# Designing a minibinder against an ArsR-type helix-turn-helix protein

The target is an HTH arsR-type domain-containing protein from Verrucomicrobiales.

Target sequence: MPADTVYAALGEPTRRRILQILSDGQPRTAGVLAGMVSKRLDATLKHLVGLRKAALVITADNTVDGRRQLYLLNPVIPVKPSAAGGRELDFGYCLMRC

Starting binder: SLLERSARGFLGFLKQLLGGDIEVSPEFKKYYEELKRRIRRGIRRSKDKEEVKRLKELLKEIIREYNRYMRWKERRRRAASQ

Predicted starting complex, target first:
């Protein structure tokens, strides 16, 4: 991923929070994510579009209903346990502790 | 422009660093220095006076936020050493 792409994503607080939530490897719908970040669904979908275009988030299309599309952290992003007990995402230009 | 988008993205990133949950790589300083060069070049080459004004303001803000982060980081380092 280019540095510009990483900096733009992490510089937006809602997109950063979505990445932190998804760092546990659990798939989530846009509706669940919207509730967790306290944003409207339409705003959350716009963030998810941006994160997907940046290749930071992927979708699992194995659902019967497109509205129930599941979002995941892109598996190419290394995730390690943190010494402090959480998780650490390695974007290649920075590490983010969750 | 792509340059303005890159500058705004990096400025947003700088503002998030004071939370303390992001550790930057050695490439961070290199990116900062190169972005400044790109912005200064854009200012010199642009014939659009409004673009020049926007780039000048972005450069000023980026330098301010970078220096703010570096001062904050230095204080944290000194506090950890005591």
């Amino acid at each position: 991923m280019p540095a510009d792409t990483v900096y733009a994503a992490l510089g937006e607080p809602t997109r950063r929070r979505i990445l932190q939530i998804l760092s546990d490897g659990q798939p989530r719908t846009a509706g669940v994510l919207a509730g967790m970040v306290s944003k409207r669904l339409d705003a959350t979908l716009k963030h998810l579009v941006g994160l997907r275009k940046a290749a930071l988030v992927i979708t699992a299309d194995n659902t019967v209903d497109g509205r129930r599309q599941l979002y995941l952290l892109n598996p190419v992003i290394p995730v390690k346990p943190s010494a402090a007990g959480g998780r650490e995402l390695d974007f290649g230009y920075c590490l983010m502790r969750c | 422009s792509l340059l303005e988008r890159s500058a705004r993205g990096f400025l947003g990133f700088l503002k998030q660093l004071l939370g303390g949950d992001i550790e930057v790589s050695p490439e961070f300083k290199k990116y900062y220095e190169e972005l400044k060069r790109r912005i200064r070049r854009g200012i010199r080459r642009s014939k659009d006076k409004e673009e020049v004004k926007r780039l000048k303001e972005l450069l000023k803000e980026i330098i301010r936020e970078y220096n703010r982060y570096m001062r904050w980081k230095e204080r944290r380092r000194r506090a950890a050493s005591q």

Every structure and every effect on binding described here is a computed prediction, not a measurement.

## 1. Ser6, Phe28 and Arg38

Introduce Ser6 to Glu, Phe28 to Tyr and Arg38 to Tyr into the starting binder, and what you get is a steep decline in predicted binding. No reliable pose emerges, so there are no new contacts to read. Ser6 normally hydrogen-bonds to target Asp4, which might repel a glutamate, but any of the mutations could be responsible. The starting binder remains the working design.

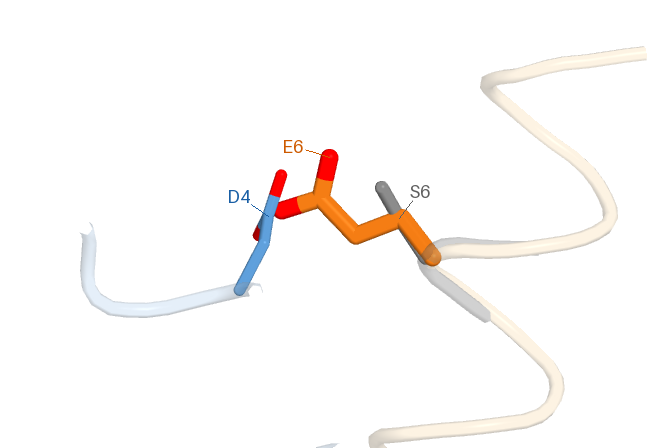
Ser6 to Glu near target Asp4, overlaid on the earlier pose, with the old side chain gray, the new one orange and the target blue. Here and below, any dashes link polar atoms that lie close in one sampled model; the discussion ignores those that don't recur across predictions.

## 2. Phe13

Engineered into the working design, Phe13 to Trp greatly loosens predicted binding. The phenylalanine reaches from the binder's first helix to target Tyr7, Leu10 and Cys94. With tryptophan the binder cannot be placed confidently, which suggests the larger ring does not fit. Phe13 stays.

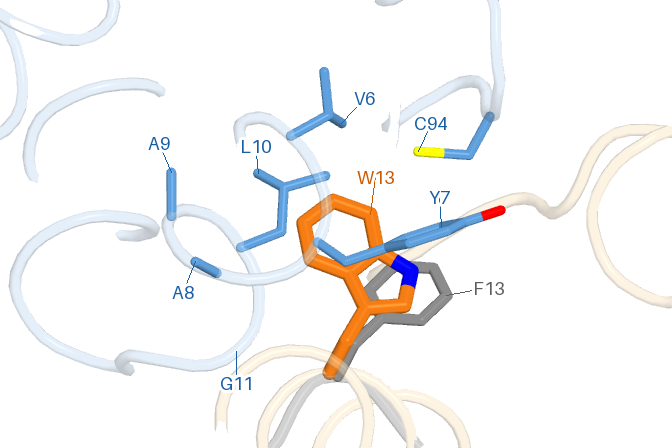
Phe13 to Trp, overlaid on the earlier pose, with target Tyr7, Leu10 and Cys94.

## 3. Gly12 and Ser25

With Gly12 to Ala and Ser25 to Leu, modelled binding holds about steady. In the first helix, alanine rests against target Gly11, which glycine only grazes. In the loop, Leu25 keeps the backbone pairing with target Tyr93 and adds contact with target Cys94 and Leu95, but gives up serine's side-chain hydrogen bond. Gains and losses may cancel, and neither mutation is kept here.

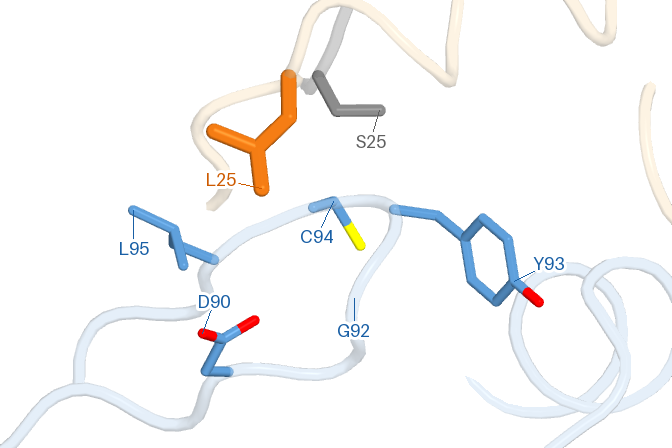
Ser25 to Leu beside target Tyr93, Cys94 and Leu95.

## 4. Asp21 and Glu23

Asp21 to Tyr with Glu23 to Gly is flagged for a predicted loss of affinity. These loop and strand positions still pair with the backbone of target Arg97 and Leu95. However, the salt bridges to target Arg16 and Arg97 disappear, along with a hydrogen bond to target Gln20. Removing both acids from this basic patch is the likely cost, and the pair is dropped.

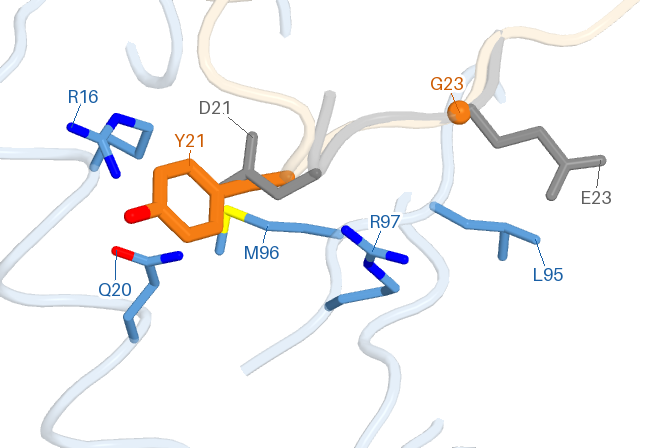
Asp21 to Tyr and Glu23 to Gly, with target Arg16, Gln20, Leu95 and Arg97.

## 5. Ser6, Asp21 and Tyr31

The variant carrying Ser6 to Ala, Asp21 to Glu and Tyr31 to His is predicted to bind better, and becomes the working design. Glu21 preserves the aspartate's interactions. Binder positions 6 and 31 both lose hydrogen bonds to target Asp4, while His31, in the second helix, now hydrogen-bonds to target Tyr7 and touches target Tyr93.

Along that same helix, binder Phe28 settles against target Tyr7 and binder Arg38 forms a salt bridge with target Asp4. The helix seems better seated, though no single mutation can take the credit.

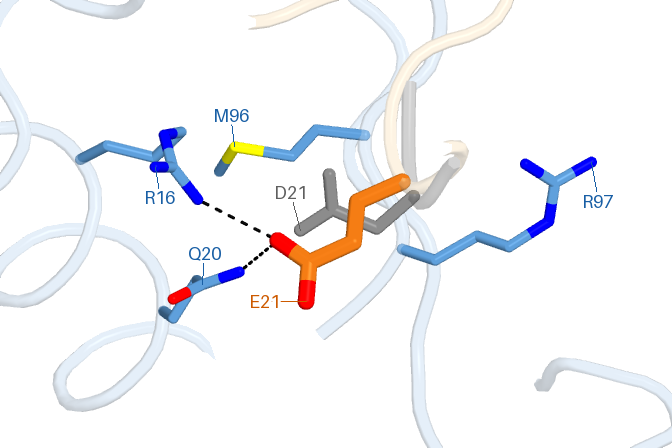
Asp21 to Glu with target Arg16, Gln20 and Arg97.

## 6. Phe10 and Ile22

Introduce Phe10 to Val and Ile22 to Val, and predicted binding declines. Val10 still meets target Tyr7. On the binder's strand, position 22 keeps target Met96 but trades target Leu10 for Cys94. The smaller side chains probably fill this hydrophobic surface less completely, and neither is retained.

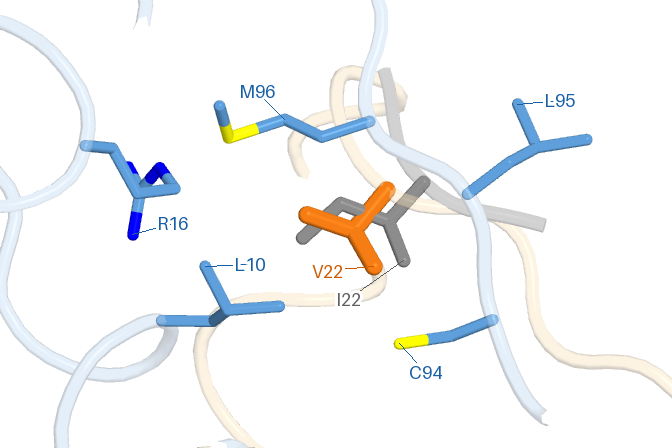
Ile22 to Val among target Leu10, Cys94 and Met96.

## 7. Gln16

Built into the working design, Gln16 to Met sharply weakens predicted binding. From the first helix, glutamine lies against target Gly11 and hydrogen-bonds to target Arg16. Methionine touches that arginine but loses both the bond and the glycine contact. The polar amide appears to matter, and Gln16 stays.

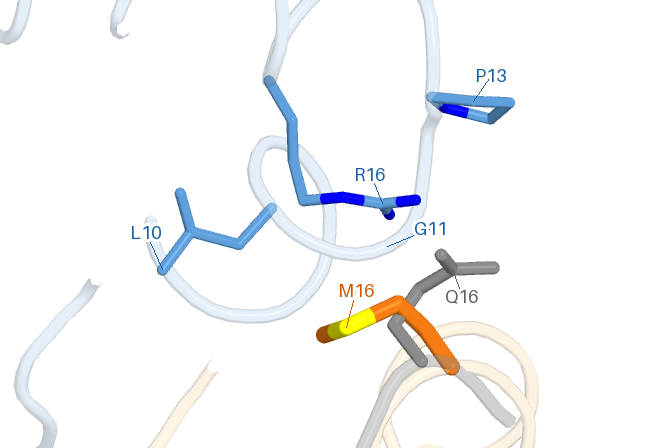
Gln16 to Met near target Gly11 and Arg16.

## 8. Gly12, Gly20 and Glu21

With Gly12 to Gln, Gly20 to Glu and Glu21 to Asp, modelled binding drops a long way. Gln12 hardly engages target Gly11. In the loop, Glu20 picks up a salt bridge to target Arg16, while position 21 loses its own, plus the hydrogen bond to target Gln20. Aspartate makes both interactions in the starting binder, so the trouble may lie in its altered surroundings. The set is discarded.

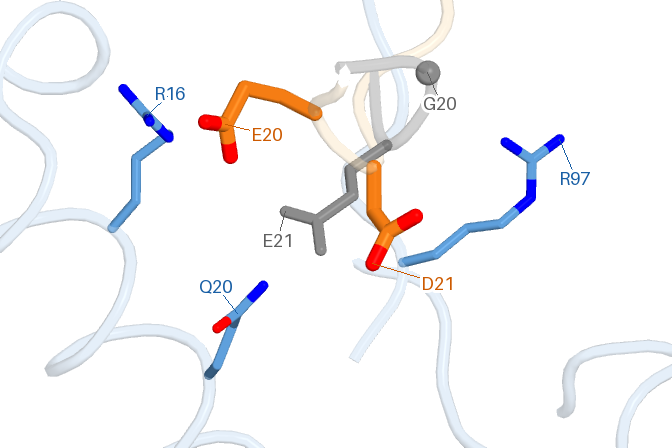
Glu21 to Asp and Gly20 to Glu, with target Arg16, Gln20 and Arg97.

## 9. His31

The His31 to Ala variant is predicted to bind far worse. Histidine touches target Ala3, Tyr7 and Tyr93, spanning a helix and a loop, and hydrogen-bonds to Tyr7. A methyl group can neither reach as far nor make that bond, which plausibly explains why no dependable pose remains. His31 is kept.

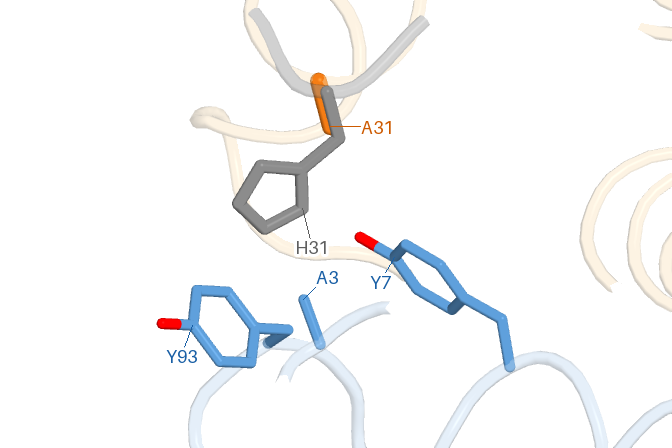
His31 to Ala with target Ala3, Tyr7 and Tyr93.

## 10. Phe13, Glu21 and Glu23

Introduce Phe13 to Met, Glu21 to Arg and Glu23 to Arg, and you get a large fall in predicted binding. Met13 keeps the phenylalanine's partners, and Arg23 gains a salt bridge to target Glu88. Arg21, though, loses the links to target Arg16 and Gln20 and brings positive charge close to target Arg97. That reversal is the leading suspect, although it is not tested alone. None is carried forward.

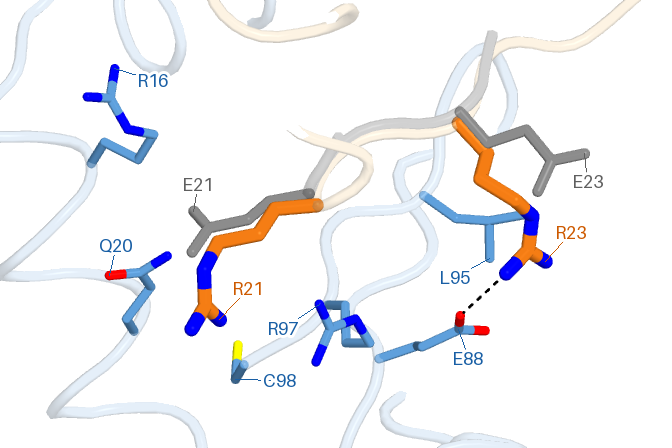
Glu21 to Arg and Glu23 to Arg, with target Arg16, Gln20, Glu88 and Arg97.

## 11. Arg45

Engineered into the working design, Arg45 to Glu leaves predicted binding about where it is. Neither side chain makes lasting contact with the target from this part of the second helix, which probably explains why reversing the charge matters so little. Arg45 remains.

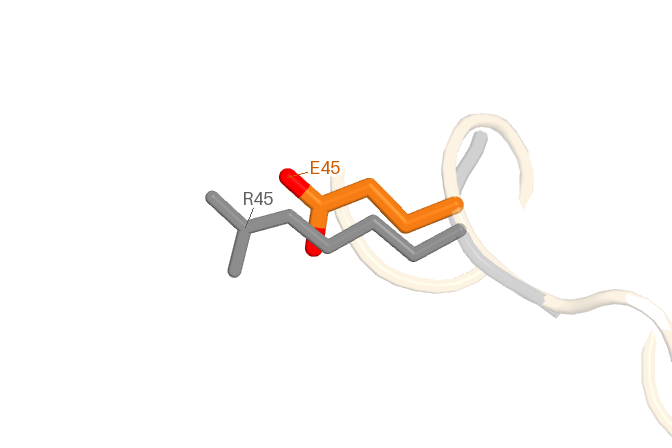
Arg45 to Glu, with no target residue close enough to draw.

## 12. Gly12

With Gly12 to Ala alone, modelled binding rises. The added methyl turns a glancing contact with target Gly11 into proper packing. Glycine leaves room on the target helix for a small group, and alanine may also steady the binder's own helix. Ala12 joins the working design.

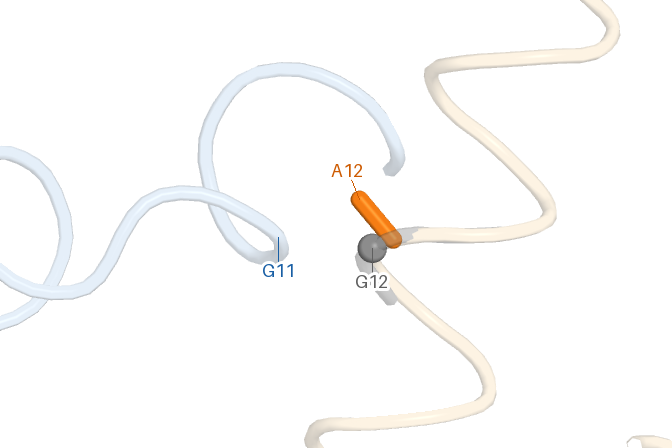
Gly12 to Ala opposite target Gly11.

## 13. Gly20

Gly20 to Pro comes out as roughly neutral for predicted affinity. The loop keeps its backbone hydrogen bond to target Arg97, so it seems to tolerate the ring. Binder Glu23 gains contact with target Leu95 and a salt bridge to target Arg97; the contacts do not explain why this brings no benefit. Gly20 stays.

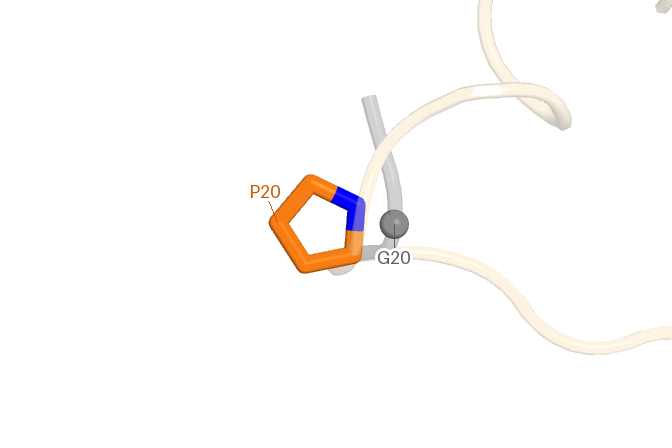
Gly20 to Pro, with no target residue near enough to show.

## 14. Ile22, Ser25 and Glu27

The variant with Ile22 to Ala, Ser25 to Lys and Glu27 to Asp is expected to bind much worse. Ala22 loses isoleucine's hold on target Leu10, Cys94 and Met96, and Asp27 loses a faint contact with target Tyr93. The hydrogen bonds from binder Gly20 to target Arg97 and binder Glu21 to target Gln20 also go.

New salt bridges, from Lys25 to target Asp90 and binder Glu23 to target Arg97, do not compensate. Lost hydrophobic bulk at position 22 is a plausible cause, though not isolated, and the working design is unchanged.

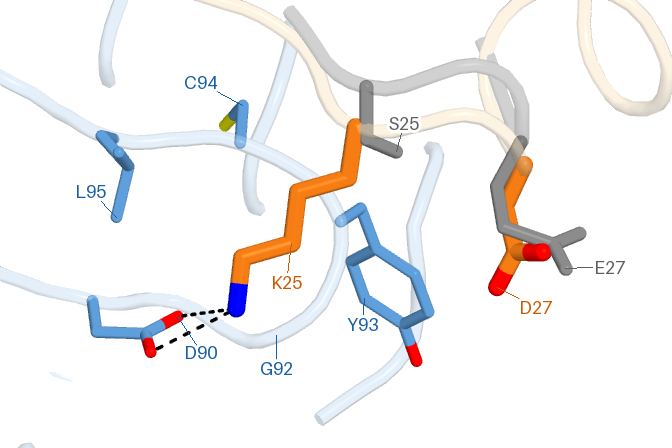
Ser25 to Lys and Glu27 to Asp, with target Asp90, Gly92, Tyr93 and Leu95.

## 15. Phe10, Glu23 and Phe28

Introduce Phe10 to Tyr, Glu23 to Ala and Phe28 to Trp, and the result is weaker predicted binding. Both rings still lie against target Tyr7, and Ala23 retains the backbone pairing with target Leu95. The contacts offer no clear explanation, and the mutations are set aside.

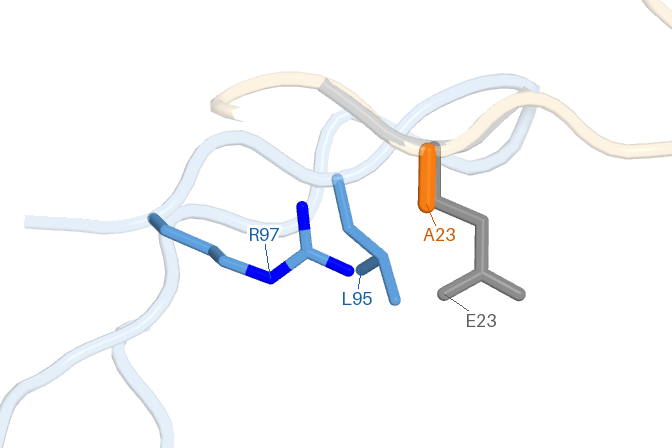
Glu23 to Ala beside target Leu95 and Arg97.

## 16. Ser25 and Ser46

Added to the working design, Ser25 to Leu and Ser46 to Glu tighten predicted binding, and both are kept. Leu25 again exchanges a side-chain hydrogen bond for broader packing across target Tyr93, Cys94 and Leu95. Binder Glu27 now leans on target Tyr93, although binder Glu23 sits near the like charge of target Glu88.

Glu46, in a loop, has no stable target contact, so leucine is the more obvious candidate, but it is never tested alone. Its neutral showing alongside Ala12 in step 3 suggests that the surrounding sequence matters.

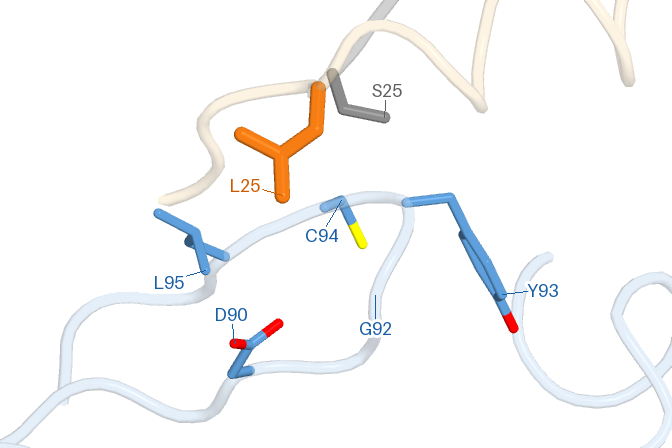
Ser25 to Leu with target Tyr93, Cys94 and Leu95.

## What this target wants from a binder

The best design comes from step 16 and carries Ser6 to Ala, Gly12 to Ala, Asp21 to Glu, Ser25 to Leu, Tyr31 to His and Ser46 to Glu. It is predicted to bind far better than the start, with a confidently modelled interface.

Final binder: SLLERAARGFLAFLKQLLGGEIEVLPEFKKHYEELKRRIRRGIRREKDKEEVKRLKELLKEIIREYNRYMRWKERRRRAASQ

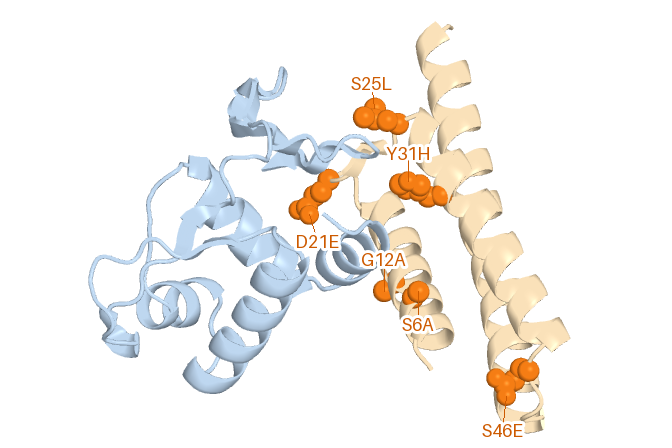
The final complex, with the target pale blue, the binder pale orange and side chains that differ from the start as orange spheres.

The predictions favor a closely fitted hydrophobic center. Binder Phe10, Phe13, Phe28 and His31 gather around target Tyr7, with the histidine adding a hydrogen bond. Binder Ile22 and Leu25 cover the target from Tyr93 to Met96, while the backbone at binder positions 21, 23 and 25 pairs with target Arg97, Leu95 and Tyr93.

Around that center, they favor a small alanine at binder position 12 against target Gly11, a glutamine at 16 to hydrogen-bond with target Arg16, and an acid at 21 for target Arg16 and Gln20. Binder Arg38 supplies a countercharge for target Asp4.

They argue most directly against tryptophan at binder position 13, methionine at 16 and alanine at 31. With less certainty, because the mutations come in groups, they also disfavor shrinking Ile22, putting positive charge at 21, or adding an acid at 6 or 20.